Target, a DUF3293 domain-containing protein from a Gemmatimonadota bacterium: MKPVSRGKLQAYATTVLEFGGSGTSSIDLRRPIGAADLRLLAGLGLSGEFAVITAYNPRGRPSPPASRNNVRMQSRLEQELRSAGIVAVPVDGCSPDRQHREASVAVCIPEDRAREWAIRYRQDAIFWFDRSRFWIVGALEGFVRVPLPLGAGTLGG

Starting design, a 66-residue minibinder: MTRFERAMARLAKKYNAEAEHAADDVFLLWGKDKKGKPLLYVLFEDKDGVLYFSENNKKPKPIRLD

The site combines the target's N-terminal region, including V4, R6 and L9, with strands and loops from R133 onward. Initially, binder E20 and D25 form salt bridges with target R6 and R133, while binder V26, W30, L40 and F44 supply nonpolar contacts. All structures and binding effects here come from computation, not experiment. Each round is compared with the reference, the best design up to that point.

## Round 1: N57T

The short version for N57T: likely better binding, as modelled. In a binder loop, asparagine lies against target M1 and G142, whereas threonine meets target F143. Binder F44 also gains contact with target R133. Threonine's methyl group may suit the aromatic neighbor better than an amide does. N57T is carried forward.

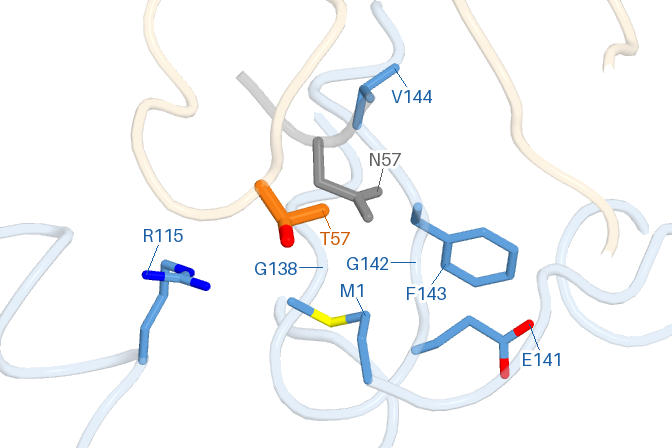
N57T near target M1, G142 and F143, with the old side chain in gray, the new one in orange and target residues in blue. Here and below, any dashes link polar atoms that lie close in one sampled model; the text goes by what most predictions agree on, which may be fewer bonds.

## Round 2: L40W

The L40W variant is predicted to bind far more weakly than the reference. On binder strand 3, leucine contacts target V4, and tryptophan additionally reaches L9, V144 and V146. These neighbors are nonpolar, but the large ring may crowd them.

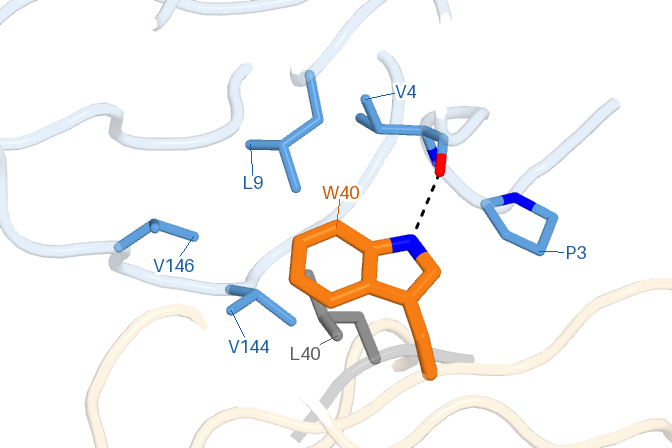
L40W with target V4, L9, V144 and V146.

## Round 3: A22Y

Modelling places A22Y far below the reference. Alanine on binder strand 1 makes a backbone-to-backbone hydrogen bond with target G151, while the tyrosine variant has no reliable placement. Such a close backbone approach plausibly leaves little room for a ring.

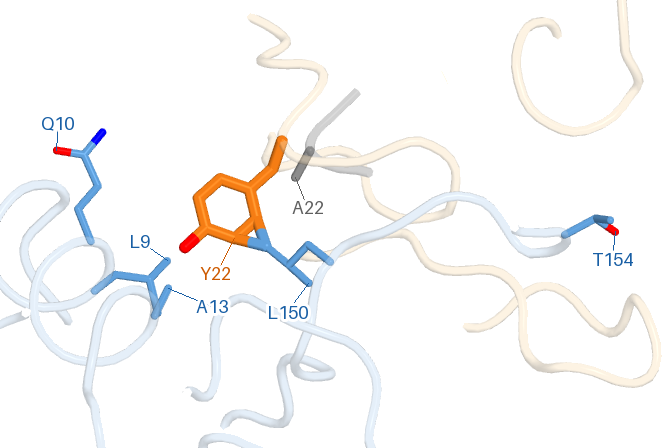
A22Y with target L9, Q10, A13, L150 and T154.

## Round 4: L28E

When L28E is introduced, predicted binding is greatly weakened. Leucine on binder strand 2 only grazes target L9 and V146, yet with glutamate the complex cannot be modelled with confidence. Burying a carboxylate beside these nonpolar residues would probably be costly.

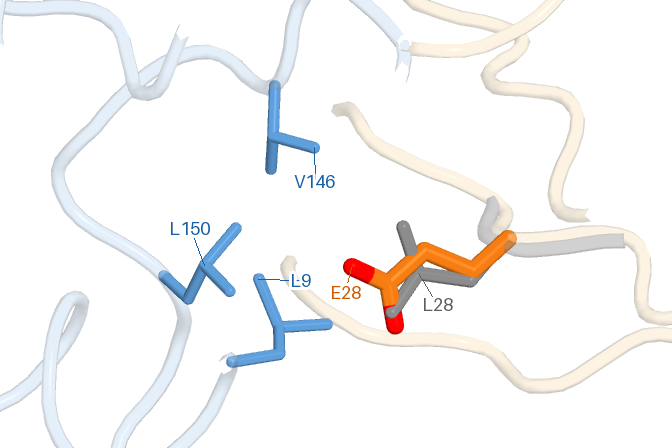
L28E laid onto the earlier design's pose, with target L9, V146 and L150.

## Round 5: E20L

For E20L, the predicted result is much worse binding. In the reference, this strand 1 glutamate has only marginal contact with target R6, and leucine leaves the binding mode uncertain. A negative charge near the arginine may matter even without a steady salt bridge.

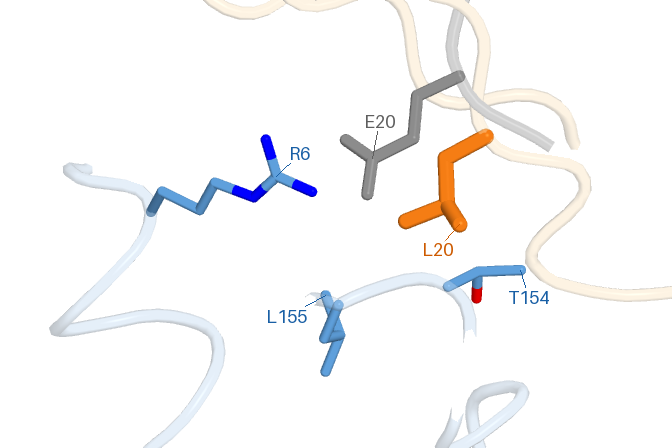
E20L with target R6, T154 and L155.

## Round 6: S54K

Computed binding of the S54K variant is far weaker than that of the reference. Serine on binder strand 4 rests against target V144, and no dependable pose emerges with lysine. A long, charged side chain probably fits poorly against this valine.

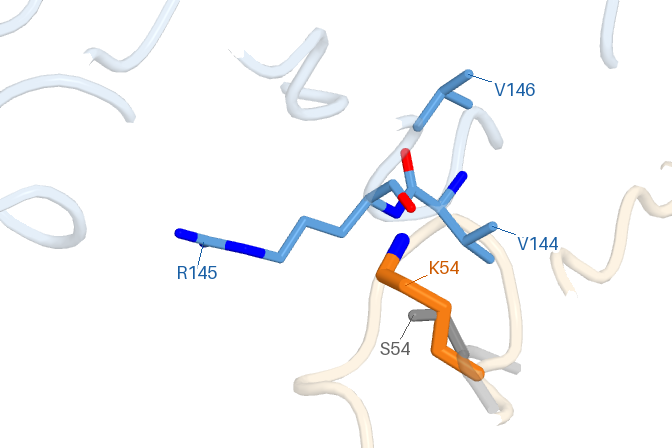
S54K laid onto the earlier design's pose, with target V144, R145 and V146.

## Round 7: V42D

The prediction puts V42D far beneath the reference. Valine on binder strand 3 sits against target V144, V146 and P147. With aspartate, the binder adopts a different pose, forming salt bridges to target R59 and R122. The move suggests that the original hydrophobic patch does not accommodate the charge.

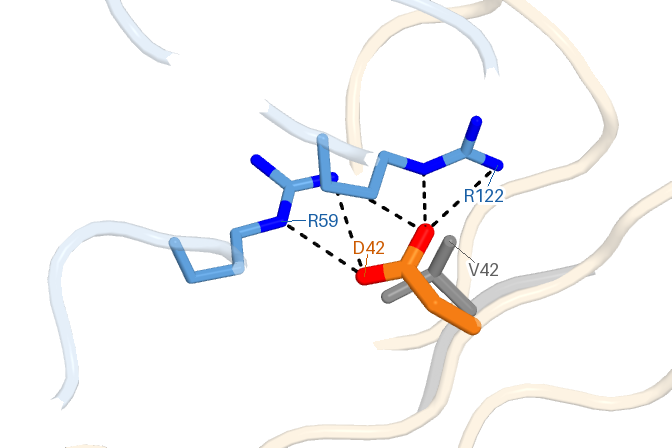
V42D with target R59 and R122, the old binder laid onto the new pose.

## Round 8: W30F

Introducing W30F sharply weakens modelled binding. Tryptophan on binder strand 2 spans target V4, R6 and L9, while phenylalanine retains only R6. The larger ring system appears necessary to cover the nonpolar residues flanking the arginine.

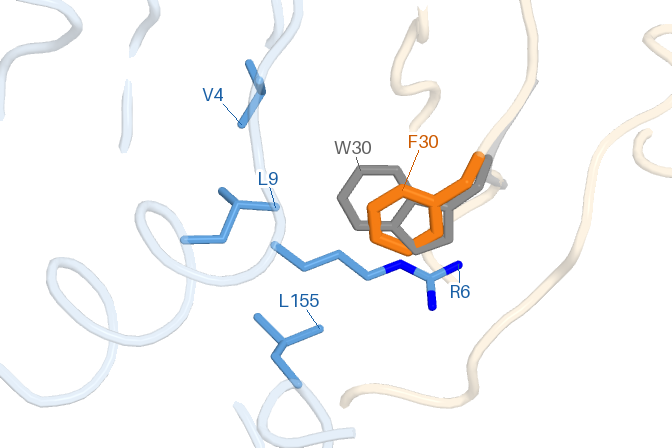
W30F with target V4, R6, L9 and L155.

## Round 9: F44I

In short, F44I is predicted to bind worse than the reference. Phenylalanine on binder strand 3 contacts target R133, W135 and P147. Isoleucine keeps W135 and P147 but loses R133, perhaps because it lacks a flat aromatic face for the arginine. A new contact between binder P60 and target F143 does not compensate.

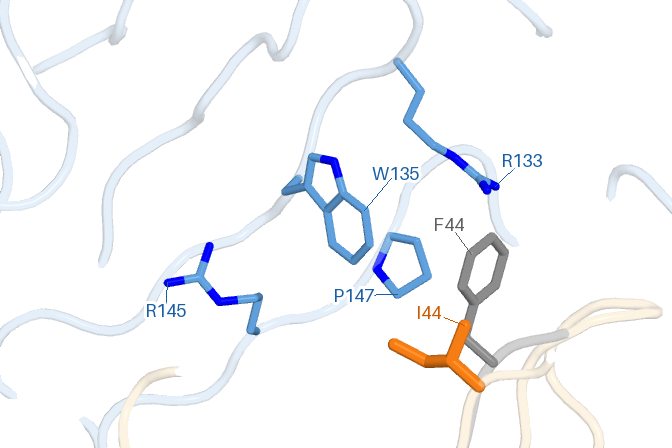
F44I with target R133, W135, R145 and P147.

## Round 10: V26R

The V26R variant is expected to bind much more weakly than the reference. Valine on binder strand 2 nestles against target P147 and L150, whereas the arginine variant cannot be placed reliably. Both length and charge could be at odds with this nonpolar surface.

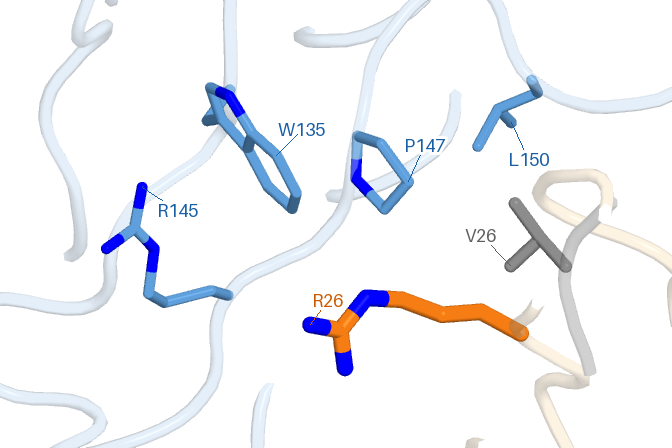
V26R with target W135, R145, P147 and L150.

## Round 11: N56M

The calculation ranks N56M below the reference. This binder loop asparagine brushes target V144, and methionine instead lies against target M1 and G142. The new contacts do not explain the decline.

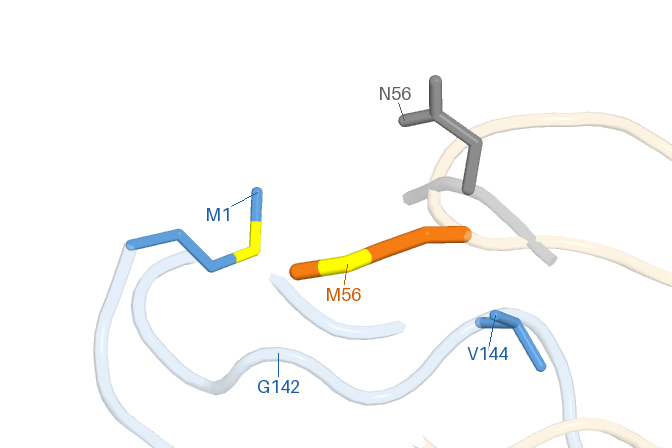
N56M with target M1, G142 and V144.

## Round 12: L28P

With L28P in place, predicted binding falls steeply. Leucine's light contact with target L9 and V146 gives way to an unresolved pose. Proline lacks a backbone NH and may distort binder strand 2. Together with L28E, this suggests that the position needs a nonpolar residue compatible with a strand.

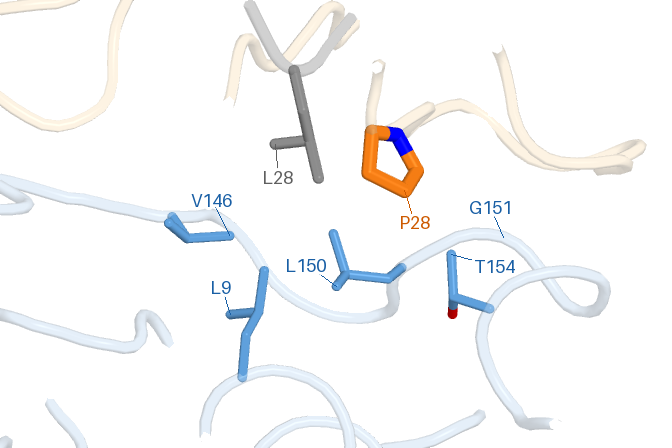
L28P with target L9, V146, L150, G151 and T154.

## Round 13: L40Y

For L40Y, binding is expected to be worse. Like tryptophan, tyrosine extends beyond leucine's contact with target V4 to L9, V144 and V146, and binder N56 also gains target F143. The penalty is milder than for L40W, consistent with a smaller ring causing less crowding.

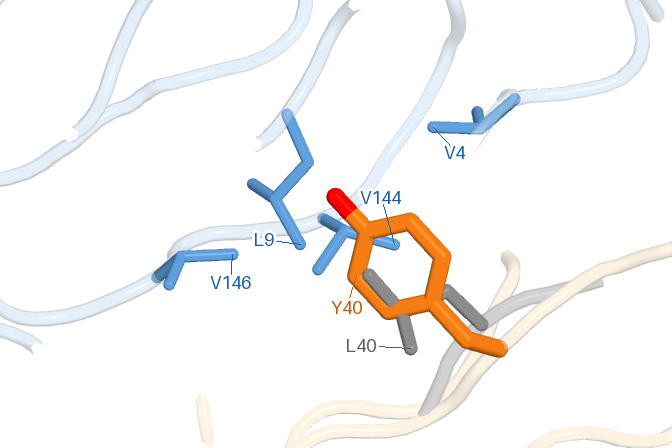
L40Y with target V4, L9, V144 and V146.

## Round 14: P62D

Predicted binding of the P62D variant is on par with that of the reference. The binder loop proline leans on target R145, while aspartate forms a salt bridge with it and contacts target W135. Binder N56 also gains a hydrogen bond to the target G142 backbone and contact with F143. The cost of desolvating the charge or loosening the loop may offset these additions. P62D is not retained.

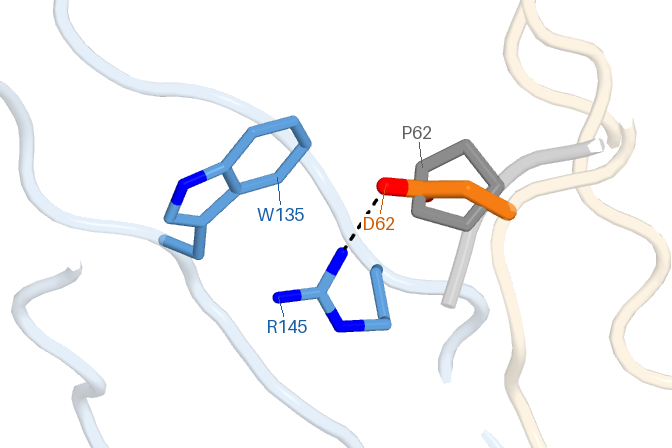
P62D with target W135 and R145.

## Round 15: E20R

Modelling puts E20R far below the reference. Where glutamate lightly contacts target R6, arginine brings a like charge close to it. Binder E18 gains a salt bridge to R6 and binder T57 a backbone hydrogen bond with target F143, without rescuing the variant. Both mutations at position 20 remove the acid, suggesting that its charge matters.

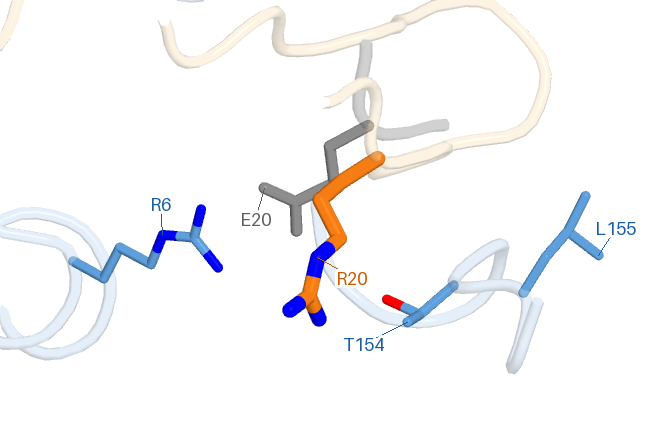
E20R with target R6, T154 and L155.

## Round 16: L39K

When L39K is introduced, predicted binding improves. Leucine and lysine on binder strand 3 both merely skim target V4, so the effect is probably indirect. Elsewhere, binder L40 gains target F143, and binder T57 gains contact with target R115 and a backbone hydrogen bond to R145. The design carrying N57T and L39K becomes the reference.

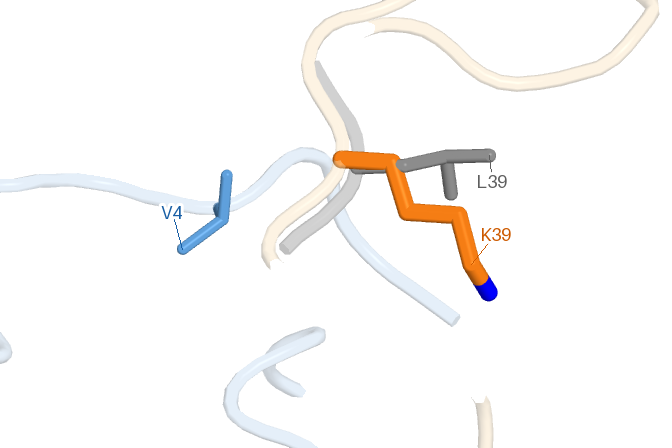
L39K with target V4.

## Round 17: E5V

The short version for E5V: likely no change in computed binding. Neither glutamate nor valine at this position in binder helix 1 makes lasting contact with the target, which fits the neutral result. The mutation is not kept.

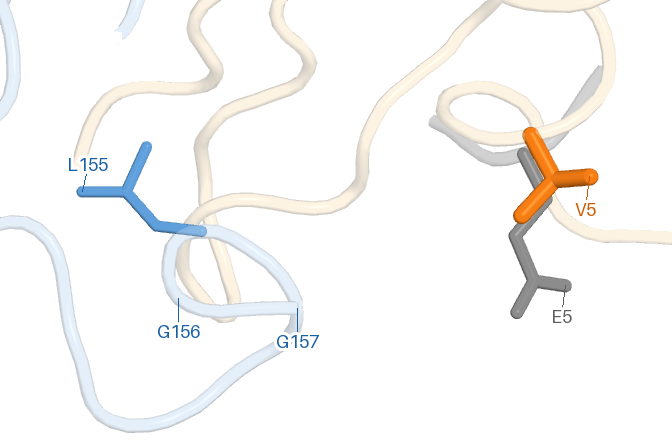
E5V with target L155, G156 and G157.

## Round 18: K59E

The K59E variant is computed to bind more weakly than the reference. Either residue in this binder loop only grazes target R145, and glutamate forms no salt bridge there. Binder L40 loses target F143 and binder F44 loses target R133, suggesting a small unfavorable shift across the interface.

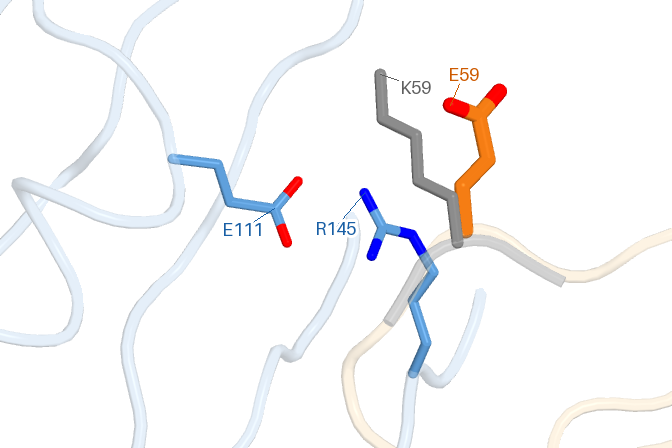
K59E with target E111 and R145.

## Round 19: V42E

The prediction places V42E far below the reference. Valine contacts target V144 and V146, while glutamate yields no trustworthy pose. As with V42D, an acid seems incompatible with this hydrophobic patch, even with a longer side chain.

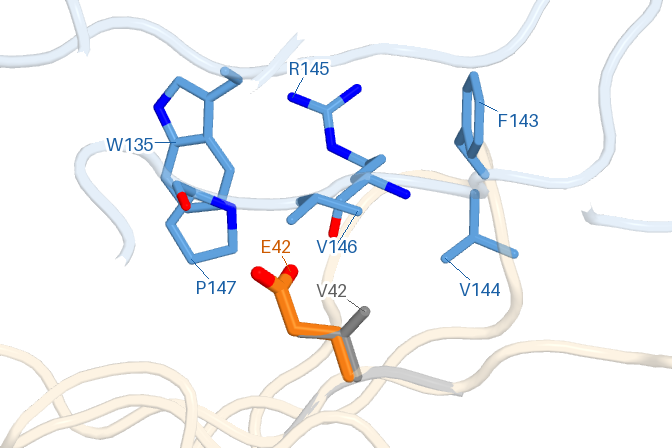
V42E laid onto the earlier design's pose, with target W135, F143, V144, R145, V146 and P147.

## Final design and target preferences

The best design overall carries N57T and L39K: MTRFERAMARLAKKYNAEAEHAADDVFLLWGKDKKGKPKLYVLFEDKDGVLYFSENTKKPKPIRLD

It is predicted to bind far better than the starting design, and its interface is modelled with confidence.

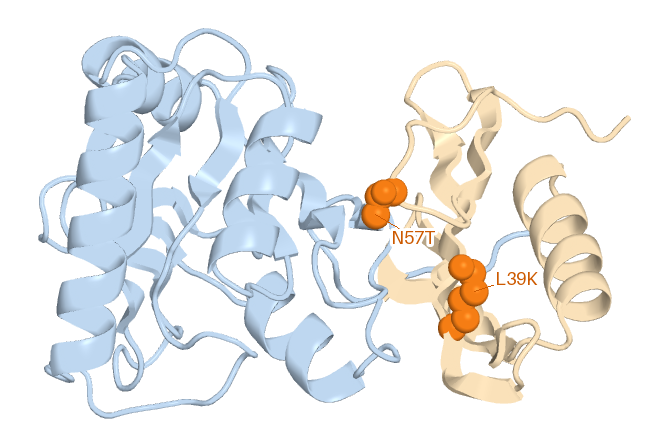
The final complex, with the target in pale blue, the binder in pale orange and the side chains that differ from the start as orange spheres.

The predictions favor a closely fitted, nonpolar binder sheet. Binder V26 covers target P147 and L150, and binder V42 covers target V144 and V146, both as compact hydrophobic residues. Aromatics are favored at binder W30, across target V4, R6 and L9, and at binder F44, against target R133, W135 and P147. Leucine is preferred at binder positions 28 and 40. Small residues suit binder A22, which hydrogen-bonds to the target G151 backbone, and binder S54, beside target V144.

Around this core, the models favor acids near target R6 and R133. Binder E18 and D25 make those salt bridges in the final design, and E20 tolerates neither replacement tried. Threonine is favored at binder position 57, where it finally contacts target R115, V137, G138 and V144 and hydrogen-bonds through its backbone to R145. Lysine is preferred at binder positions 39 and 59, probably for indirect reasons.

The predictions disfavor charges at binder positions 26, 28, 42 and 54, large rings at 22 and 40, smaller side chains at 30 and 44, proline at 28, methionine at 56 and a positive charge facing target R6. Added contacts or a new salt bridge do not by themselves ensure better predicted binding.